Researcher: The target is a Campylobacter PIN-like domain-containing protein: MKAYLIDAENVSPHNFFKNYKVKKEEKNIFYIVGNSHLHFNTRCLKILSKTKYEIFTFDHPSKDYADKIILTLLGILATKKKITDIYIISNDKIFENLEYMYEFFGKEIHLIHIQKEEPFFLKHEKDIIKLLEKAKTKSEFHTLLQKTYQKAATNIYRFIKMNRSELLKTLENA
The starting nanobody, numbered sequentially along its chain, is: QVQLVESGGGLVQAEGSLRLSCLVSGDTSNVDSIGWYRQAPGKQREFVARIVDETYINYADSVRGRFTISKDNSKKTLYLQMGSLQPEDTAVYYCRLHKKGRYWGQGTQVTVSS

Predicted starting complex, target first:
């Protein structure tokens, strides 16, 4: 049996599951650890509905809280004879150098790093800045984004508002 | 059973490139991971690059952007394309496969001269 520990504070579950290949011969269990605002898309739910899983959520503001839970789960899994391989889905370096899990407990650790998708804004930044320079109001800018990027427009505007709000300072409210 | 044979090592000047190959013989079904490790003189063996669960590629920070791991399933061969080589990349490079246990190749020497 194989266990998958998903650090959902570090890696979006859908970014892992979109490339996950179901192995019919193996029974897998998923442990998903993240904040209580954790999001799942339809594909994640379809895969999880056909597997064993547990979800550990918390409201604690500390970034390291998920890491503590995952390390605790590693300790628990170390006692389970039927689990021989443990997959950790995280880009956090705290999960590197876990050779002792094999040496002391016979558990092979498979660390999976997930490359973050580049935010659509960063991918098209120069073109989006040109649209911003054409607009006088926030409403006009959103309309230009919708005309150019359709469904992605709302996500682009949200990204700017959250991460580059200085770009919106020259625009009037509308 | 699985056997691993590395090749492609050698002497190369700094900023040069090499391609390592690892020929896998035996049963390659249900492989959990396959990858490259290296051991420099006087240092511990360290992770370089791996393919996990057939689809997920990981790199050590020290080689990201310079090295590319790939495989050709029809030839049962794992590759490591190494570019922008530096003297610090000098090591014995090992192929490693995990399938219900660990399998190691014998290693191939890579030497990068300044």
């Amino acid at each position: 049996m194989k266990a998958y520990l998903i650090d959902a504070e570090n890696v979006s579950p859908h970014n892992f599951f979109k490339n996950y290949k179901v192995k019919k011969e193996e029974k897998n269990i998923f442990y998903i650890v993240g904040n209580s605002h954790l999001h799942f898309n339809t594909r994640c739910l379809k895969i999880l509905s056909k597997t064993k899983y547990e979800i550990f959520t918390f409201d604690h503001p500390s970034k390291d809280y998920a890491d503590k839970i995952i390390l605790t789960l590693l300790g628990i899994l170390a006692t389970k004879k039927k689990i021989t391989d443990i997959y950790i889905i995280s880009n956090d370096k705290i999960f590197e150098n876990l050779e002792y899990m094999y040496e002391f407990f016979g558990k092979e650790i498979h660390l999976i790093h997930i490359q973050k998708e580049e935010p659509f804004f960063l991918k098209h930044e120069k073109d989006i800045i040109k649209l911003l320079e054409k607009a006088k109001t926030k409403s006009e800018f959103h309309t230009l984004l919708q005309k150019t990027y359709q469904k992605a427009a709302t996500n682009i505007y949200r990204f700017i508002k959250m991460n580059r709000s200085e770009l919106l300072k020259t625009l009037e409210n509308a | 059973q699985v056997q691993l044979v590395e090749s492609g090592g050698g002497l190369v000047q700094a900023e040069g490139s090499l391609r390592l190959s690892c020929l896998v013989s035996g049963d390659t079904s249900n492989v959990d991971s396959i990858g490259w490790y290296r051991q420099a003189p006087g240092k511990q063996r360290e992770f370089v690059a791996r393919i996990v669960d057939e689809t997920y590629i990981n790199y050590a920070d020290s080689v990201r952007g310079r090295f590319t791991i790939s495989k050709d399933n029809s030839k049962k061969t794992l590759y490591l394309q190494m570019g922008s080589l530096q003297p610090e990349d000098t090591a014995v490079y090992y192929c490693r496969l995990h399938k219900k246990g660990r399998y190691w190749g014998q290693g191939t020497q890579v030497t990068v001269s300044s």

What is the site like?

Modeller: Target strands bearing Lys2, Tyr87, His110 and Ile112 face the binder's CDR1 and CDR2, while target Glu99 and Glu108 face CDR3. All structures and binding changes here are computed, without experimental confirmation. Each design is compared with the parent sequence, the best so far.

Researcher: Do glutamate in place of binder Asp53 and methionine in place of Tyr56 leave binding unchanged?

Modeller: No, predicted binding drops sharply, and no reliable pose emerges. Asp53 pairs with target Lys23, while Tyr56 lies against target Phe16, Ile112 and Ile114. A flexible methionine may fill that space poorly.

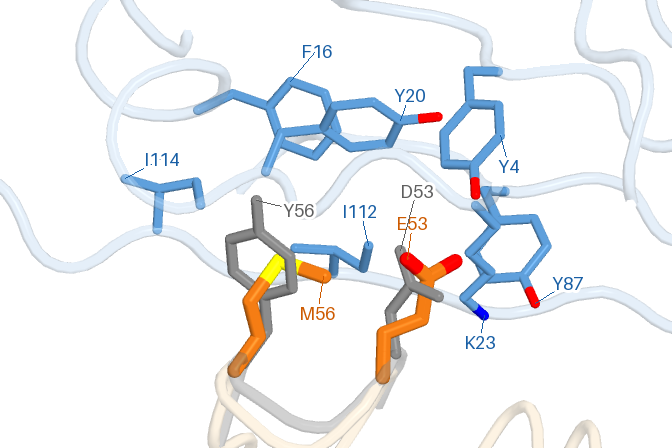
Glu53 and Met56 overlaid near target Lys23 and Phe16, with old side chains gray, new ones orange and target residues blue. Dashes in these pictures mark polar contacts in a single prediction; a bond that most other predictions lack is treated as absent in the text.

Researcher: Is binding preserved, improved or reduced with arginine in place of Ile57 and serine in place of Arg102?

Modeller: Greatly reduced, in a prediction with no dependable pose. Ile57 only grazes the target, but Arg102 forms salt bridges with target Glu99 and Glu108, which serine cannot do.

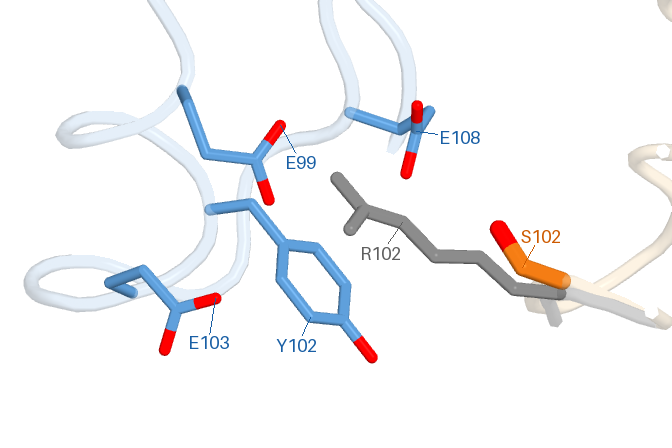
Ser102 overlaid near target Glu99 and Glu108.

Researcher: Might phenylalanine in place of Tyr56, with tyrosine in place of His98, bind more poorly?

Modeller: No, it should bind better, and it becomes the parent sequence. Phe56 loses hydrogen bonds to the target backbone but keeps its hydrophobic neighbours, and Tyr98 rests on target Glu108. The pose shifts, binder Asp32 moving away from the like-charged target Asp85, so credit is hard to assign.

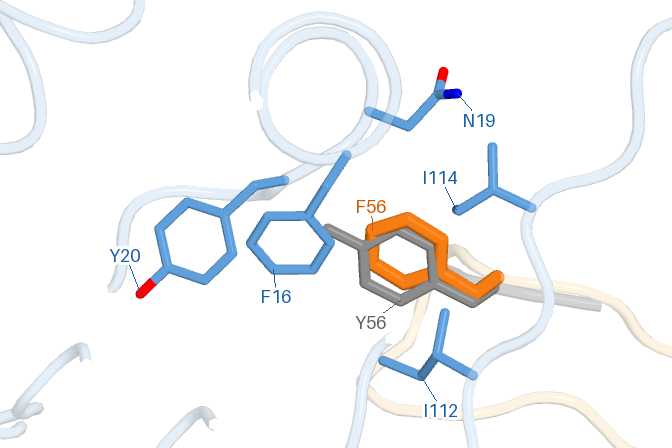
The Phe56 substitution beside target Phe16, Ile112 and Ile114.

Researcher: Tighter or looser with tyrosine in place of Asp32 and arginine in place of Ser33?

Modeller: Much looser, by prediction, and the pose is uncertain. In the parent, Asp32 pairs with target Lys2 and Ser33 hydrogen-bonds to target His110. Bulkier residues lacking the negative charge probably fit badly.

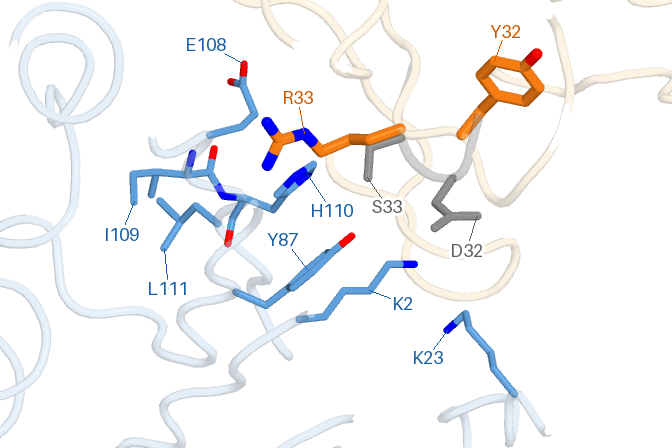
Tyr32 and Arg33 overlaid near target Lys2 and His110.

Researcher: Do leucine in place of Asp53, valine in place of Thr55 and tyrosine in place of Phe56 leave binding unchanged?

Modeller: No, predicted binding goes up, and all three carry forward. Leu53 gives up salt bridges yet still contacts target Tyr4 and Tyr87, rings that plausibly suit a nonpolar neighbour. Val55 touches target Asn19, Tyr56 regains its backbone hydrogen bonds, and the pose shifts.

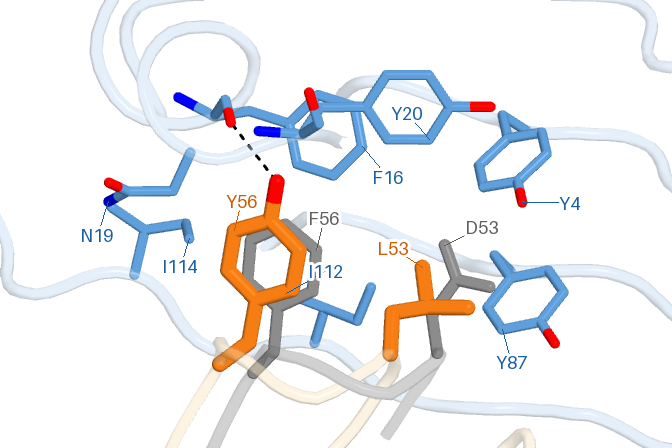
Leu53 and Tyr56 with target Tyr4, Phe16 and Tyr87.

Researcher: How does binding fare with threonine in place of Asn30, asparagine in place of Asp32 and glutamine in place of Asn58?

Modeller: It is predicted to fall steeply. Asn32 still hydrogen-bonds to target Tyr87 but loses the salt bridge to target Lys2, and Gln58 loses the hydrogen bond to the backbone of target His113. Either could matter. Position 30 makes no lasting contact.

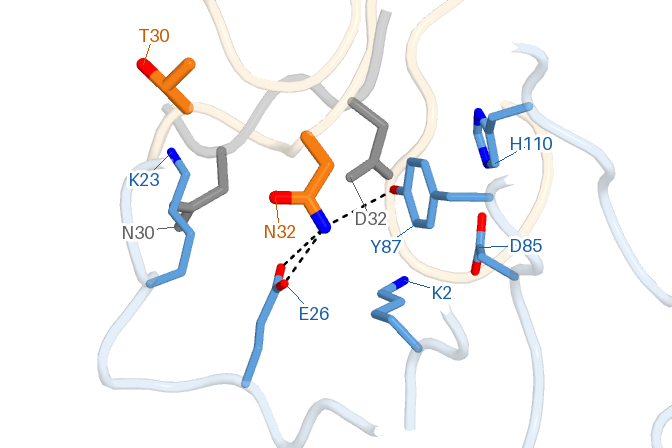
Thr30 and Asn32 near target Lys2, Glu26 and Tyr87.

Researcher: Might tryptophan in place of Arg50, serine in place of Val55 and asparagine in place of Arg96 weaken binding?

Modeller: Yes, poorer binding is expected. Position 50 remains marginal, and Ser55 trades packing for a hydrogen bond to the backbone of target Asn19. The likeliest cost is Arg96's lost salt bridge with target Glu108.

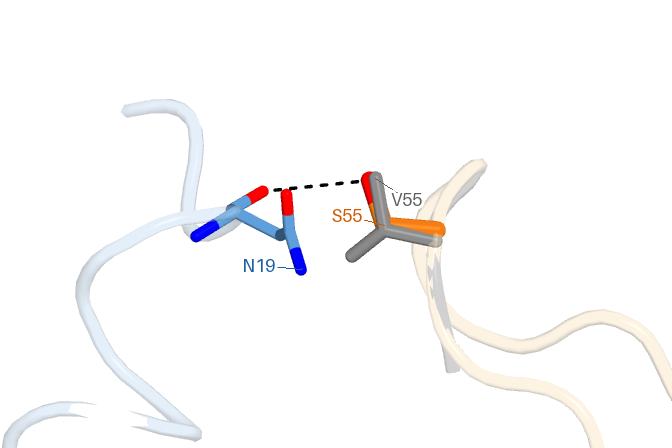
The Ser55 substitution beside target Asn19.

Researcher: Tighter or looser with threonine in place of Asp32 and alanine in place of Tyr56?

Modeller: Far looser is the prediction, without a trustworthy pose. Threonine has no charge for target Lys2, and alanine is presumably too small to cover target Phe16 and Ile114.

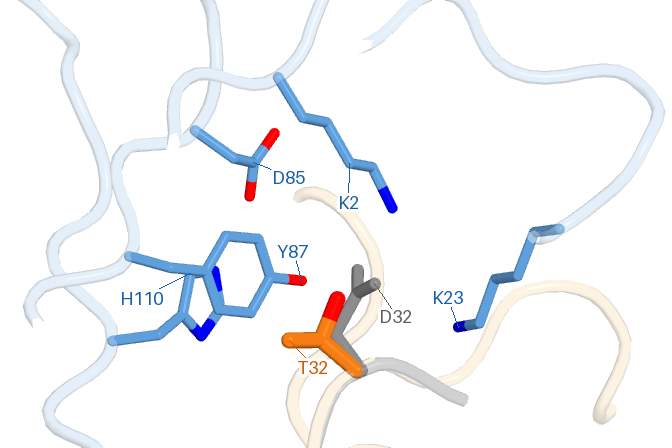
Thr32 overlaid near target Lys2 and Tyr87.

Researcher: Do lysine in place of Asn58 and tyrosine in place of Arg102 leave binding unchanged?

Modeller: No, computed binding goes down markedly. Lys58 touches target His113 but loses the backbone hydrogen bond. Binder Tyr102 hydrogen-bonds to target Glu108, probably a poor exchange for arginine's salt bridges.

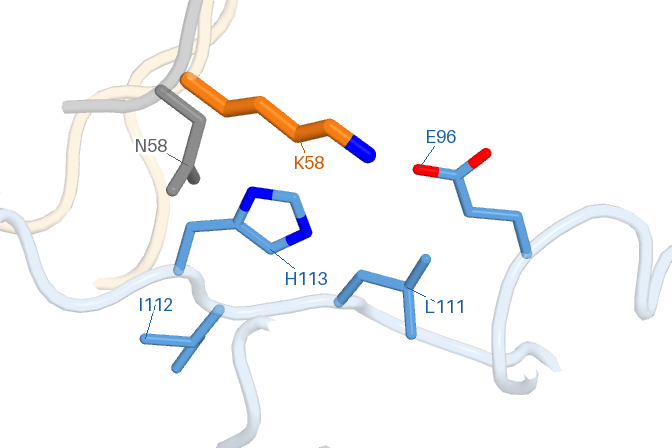
Lys58 near target Leu111 and His113.

Researcher: Is binding preserved, improved or reduced with tryptophan in place of Tyr98 and threonine in place of Arg102?

Modeller: Strongly reduced, the prediction says. In a shifted pose, Trp98 still lies against target Glu108 and His110 but loses tyrosine's hydrogen bond to target Asp85. Thr102, short and neutral, makes no stable contact.

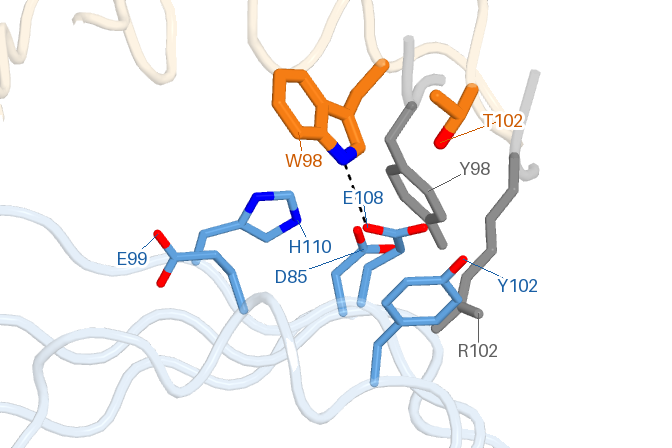
Trp98 and Thr102 near target Asp85, Glu99 and Glu108.

Researcher: Might threonine in place of Asp32, with proline in place of Tyr56, bind more poorly?

Modeller: Yes, far poorer binding is expected, and no convincing pose appears. The charge facing target Lys2 disappears again, and proline removes the aromatic ring and may distort CDR2.

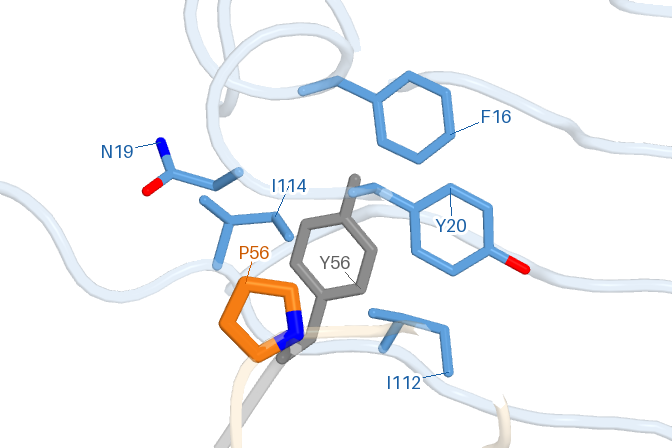
Pro56 near target Phe16, Ile112 and Ile114.

Researcher: Tighter or looser with tyrosine in place of Asn30 and histidine in place of Asn58?

Modeller: Looser, as modelled. Tyr30 finds no steady partner. His58 hydrogen-bonds to target His113, but no longer to its backbone, suggesting that asparagine's geometry fits this strand edge better.

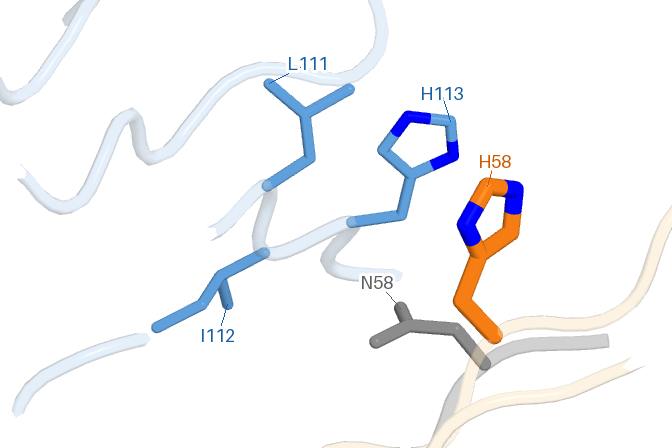
His58 beside target Leu111, Ile112 and His113.

Researcher: Do phenylalanine in place of Tyr98 and isoleucine in place of Arg102 leave binding unchanged?

Modeller: No, predicted binding goes down. Phe98 lacks the hydroxyl that reaches target Asp85, and Ile102 touches target Glu99 without balancing its charge. New contacts with target Gln115 in the shifted pose apparently fail to compensate.

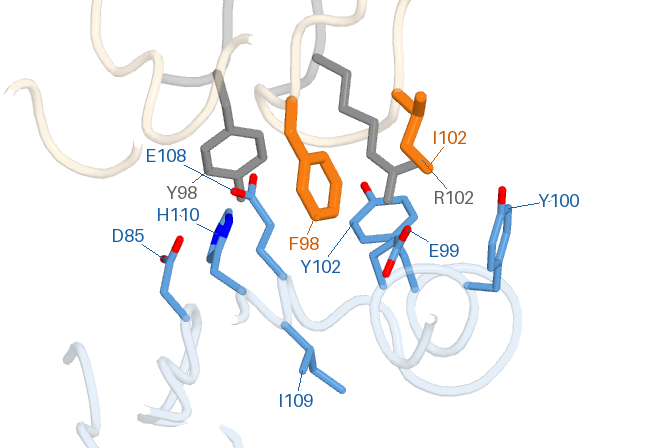
Phe98 and Ile102 near target Asp85, Glu99 and Glu108.

Researcher: Is binding preserved, improved or reduced with phenylalanine in place of Tyr56 and arginine in place of Gly101?

Modeller: Improved, by prediction, making this the parent sequence. Phe56 keeps tyrosine's packing without its hydrogen bonds, and Arg101 has no consistent contact. Binder Leu53 now reaches target Tyr20, and binder Asp32 meets target His110, but the contacts do not clearly explain the gain.

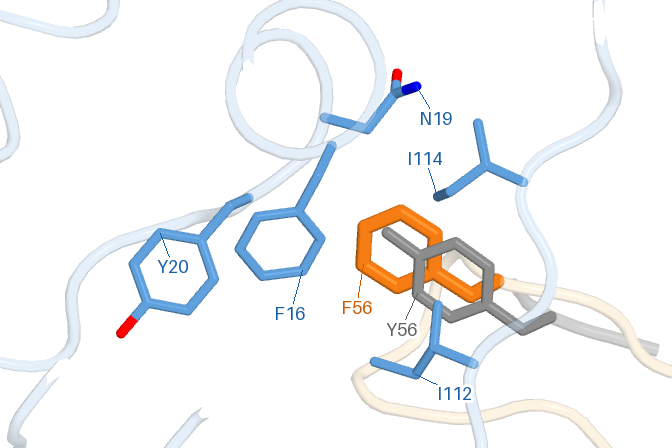
Phe56 among target Phe16, Asn19, Ile112 and Ile114.

Researcher: Might tyrosine in place of Arg50, with phenylalanine in place of Tyr98, bind more poorly?

Modeller: Yes, poorer binding is expected. Position 50 loses only a glancing touch on target Leu111, and Phe98 keeps tyrosine's contacts with target Glu108 and His110, so the cause is unclear.

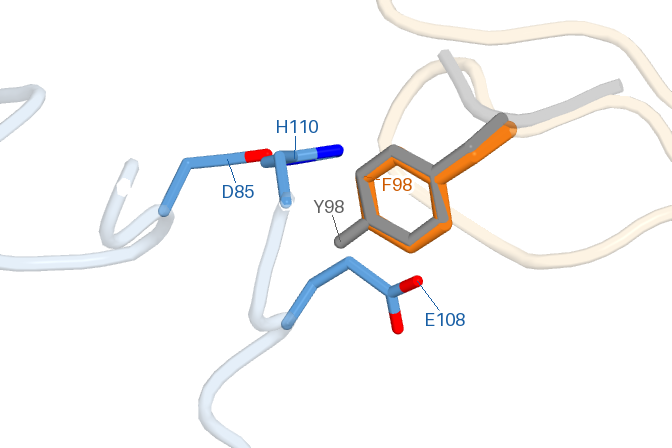
Phe98 near target Asp85, Glu108 and His110.

Researcher: Tighter or looser with isoleucine in place of Arg50, threonine in place of Phe56 and leucine in place of Asn58?

Modeller: Predicted to be much looser, with the pose unresolved. Threonine probably underfills the ring's hydrophobic site, and leucine's side chain cannot hydrogen-bond to the backbone of target Leu111 and His113.

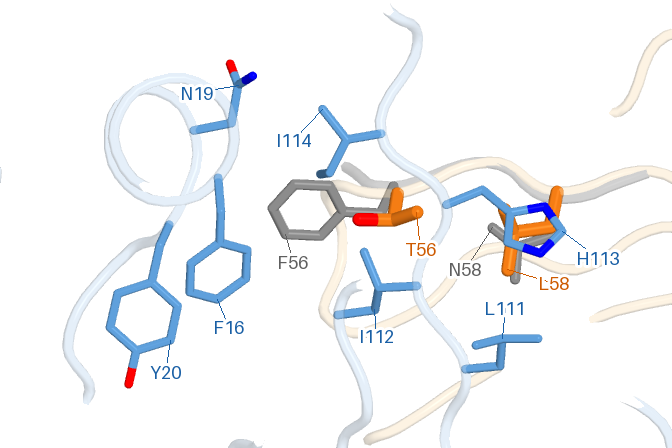
Thr56 and Leu58 overlaid near target Phe16, Leu111 and His113.

Researcher: Do histidine in place of Asn30 and methionine in place of Asp32 leave binding unchanged?

Modeller: No, modelled binding drops heavily. His30 makes no lasting contact. Met32 rests against target Asp85 and His110 but forfeits the bonds to target Lys2 and Tyr87, which seem to outweigh relief from repulsion by Asp85.

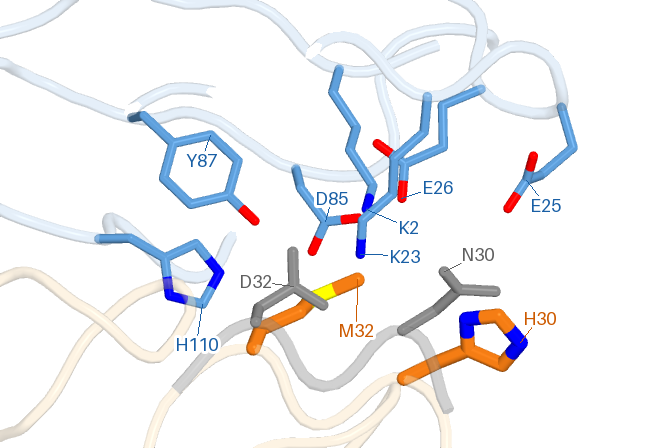
His30 and Met32 near target Lys2, Asp85 and Tyr87.

Researcher: Is binding preserved, improved or reduced with phenylalanine in place of Tyr98 and leucine in place of Arg102?

Modeller: Reduced, according to the prediction. Phe98 packs more widely and Leu102 keeps contact with target Tyr102, but the salt bridges to target Glu99 and Glu108 vanish, which probably costs more.

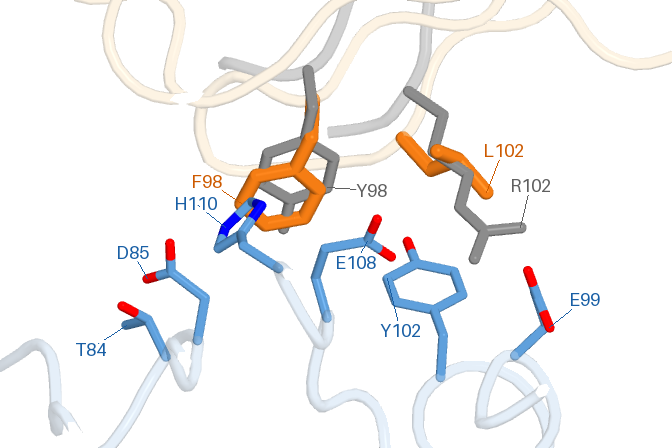
Phe98 and Leu102 near target Glu99, Tyr102 and Glu108.

Researcher: Which design is best overall?

Modeller: The one carrying Leu53, Val55, Phe56, Tyr98 and Arg101, predicted to bind far better than the start, with a confidently modelled interface: QVQLVESGGGLVQAEGSLRLSCLVSGDTSNVDSIGWYRQAPGKQREFVARIVLEVFINYADSVRGRFTISKDNSKKTLYLQMGSLQPEDTAVYYCRLYKKRRYWGQGTQVTVSS

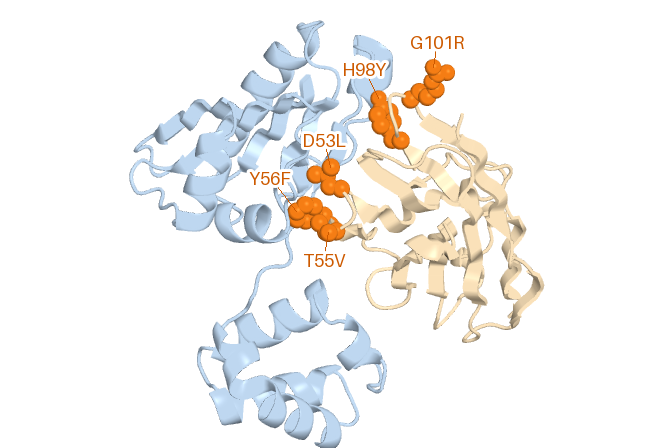
The final complex, target pale blue and binder pale orange, with side chains that differ from the start as orange spheres.

Researcher: What does this target want from a binder?

Modeller: The predictions favor an aromatic ring at binder position 56, against target Phe16, Ile112 and Ile114, with nonpolar Val52, Leu53 and Val55 nearby. They favor Asn58 for the target's exposed backbone and Tyr98 against target Glu108 and His110. Charges should be complementary: binder Asp32 with target Lys2, binder Asp61 with target Lys93, and binder Arg96 and Arg102 with the acidic patch around target Glu108.

Designs that neutralize binder positions 32, 96 or 102, replace Asn58, or remove the ring at 56 all fare worse in prediction, so those changes are best avoided. Since substitutions always come in groups, each single-position preference remains an inference.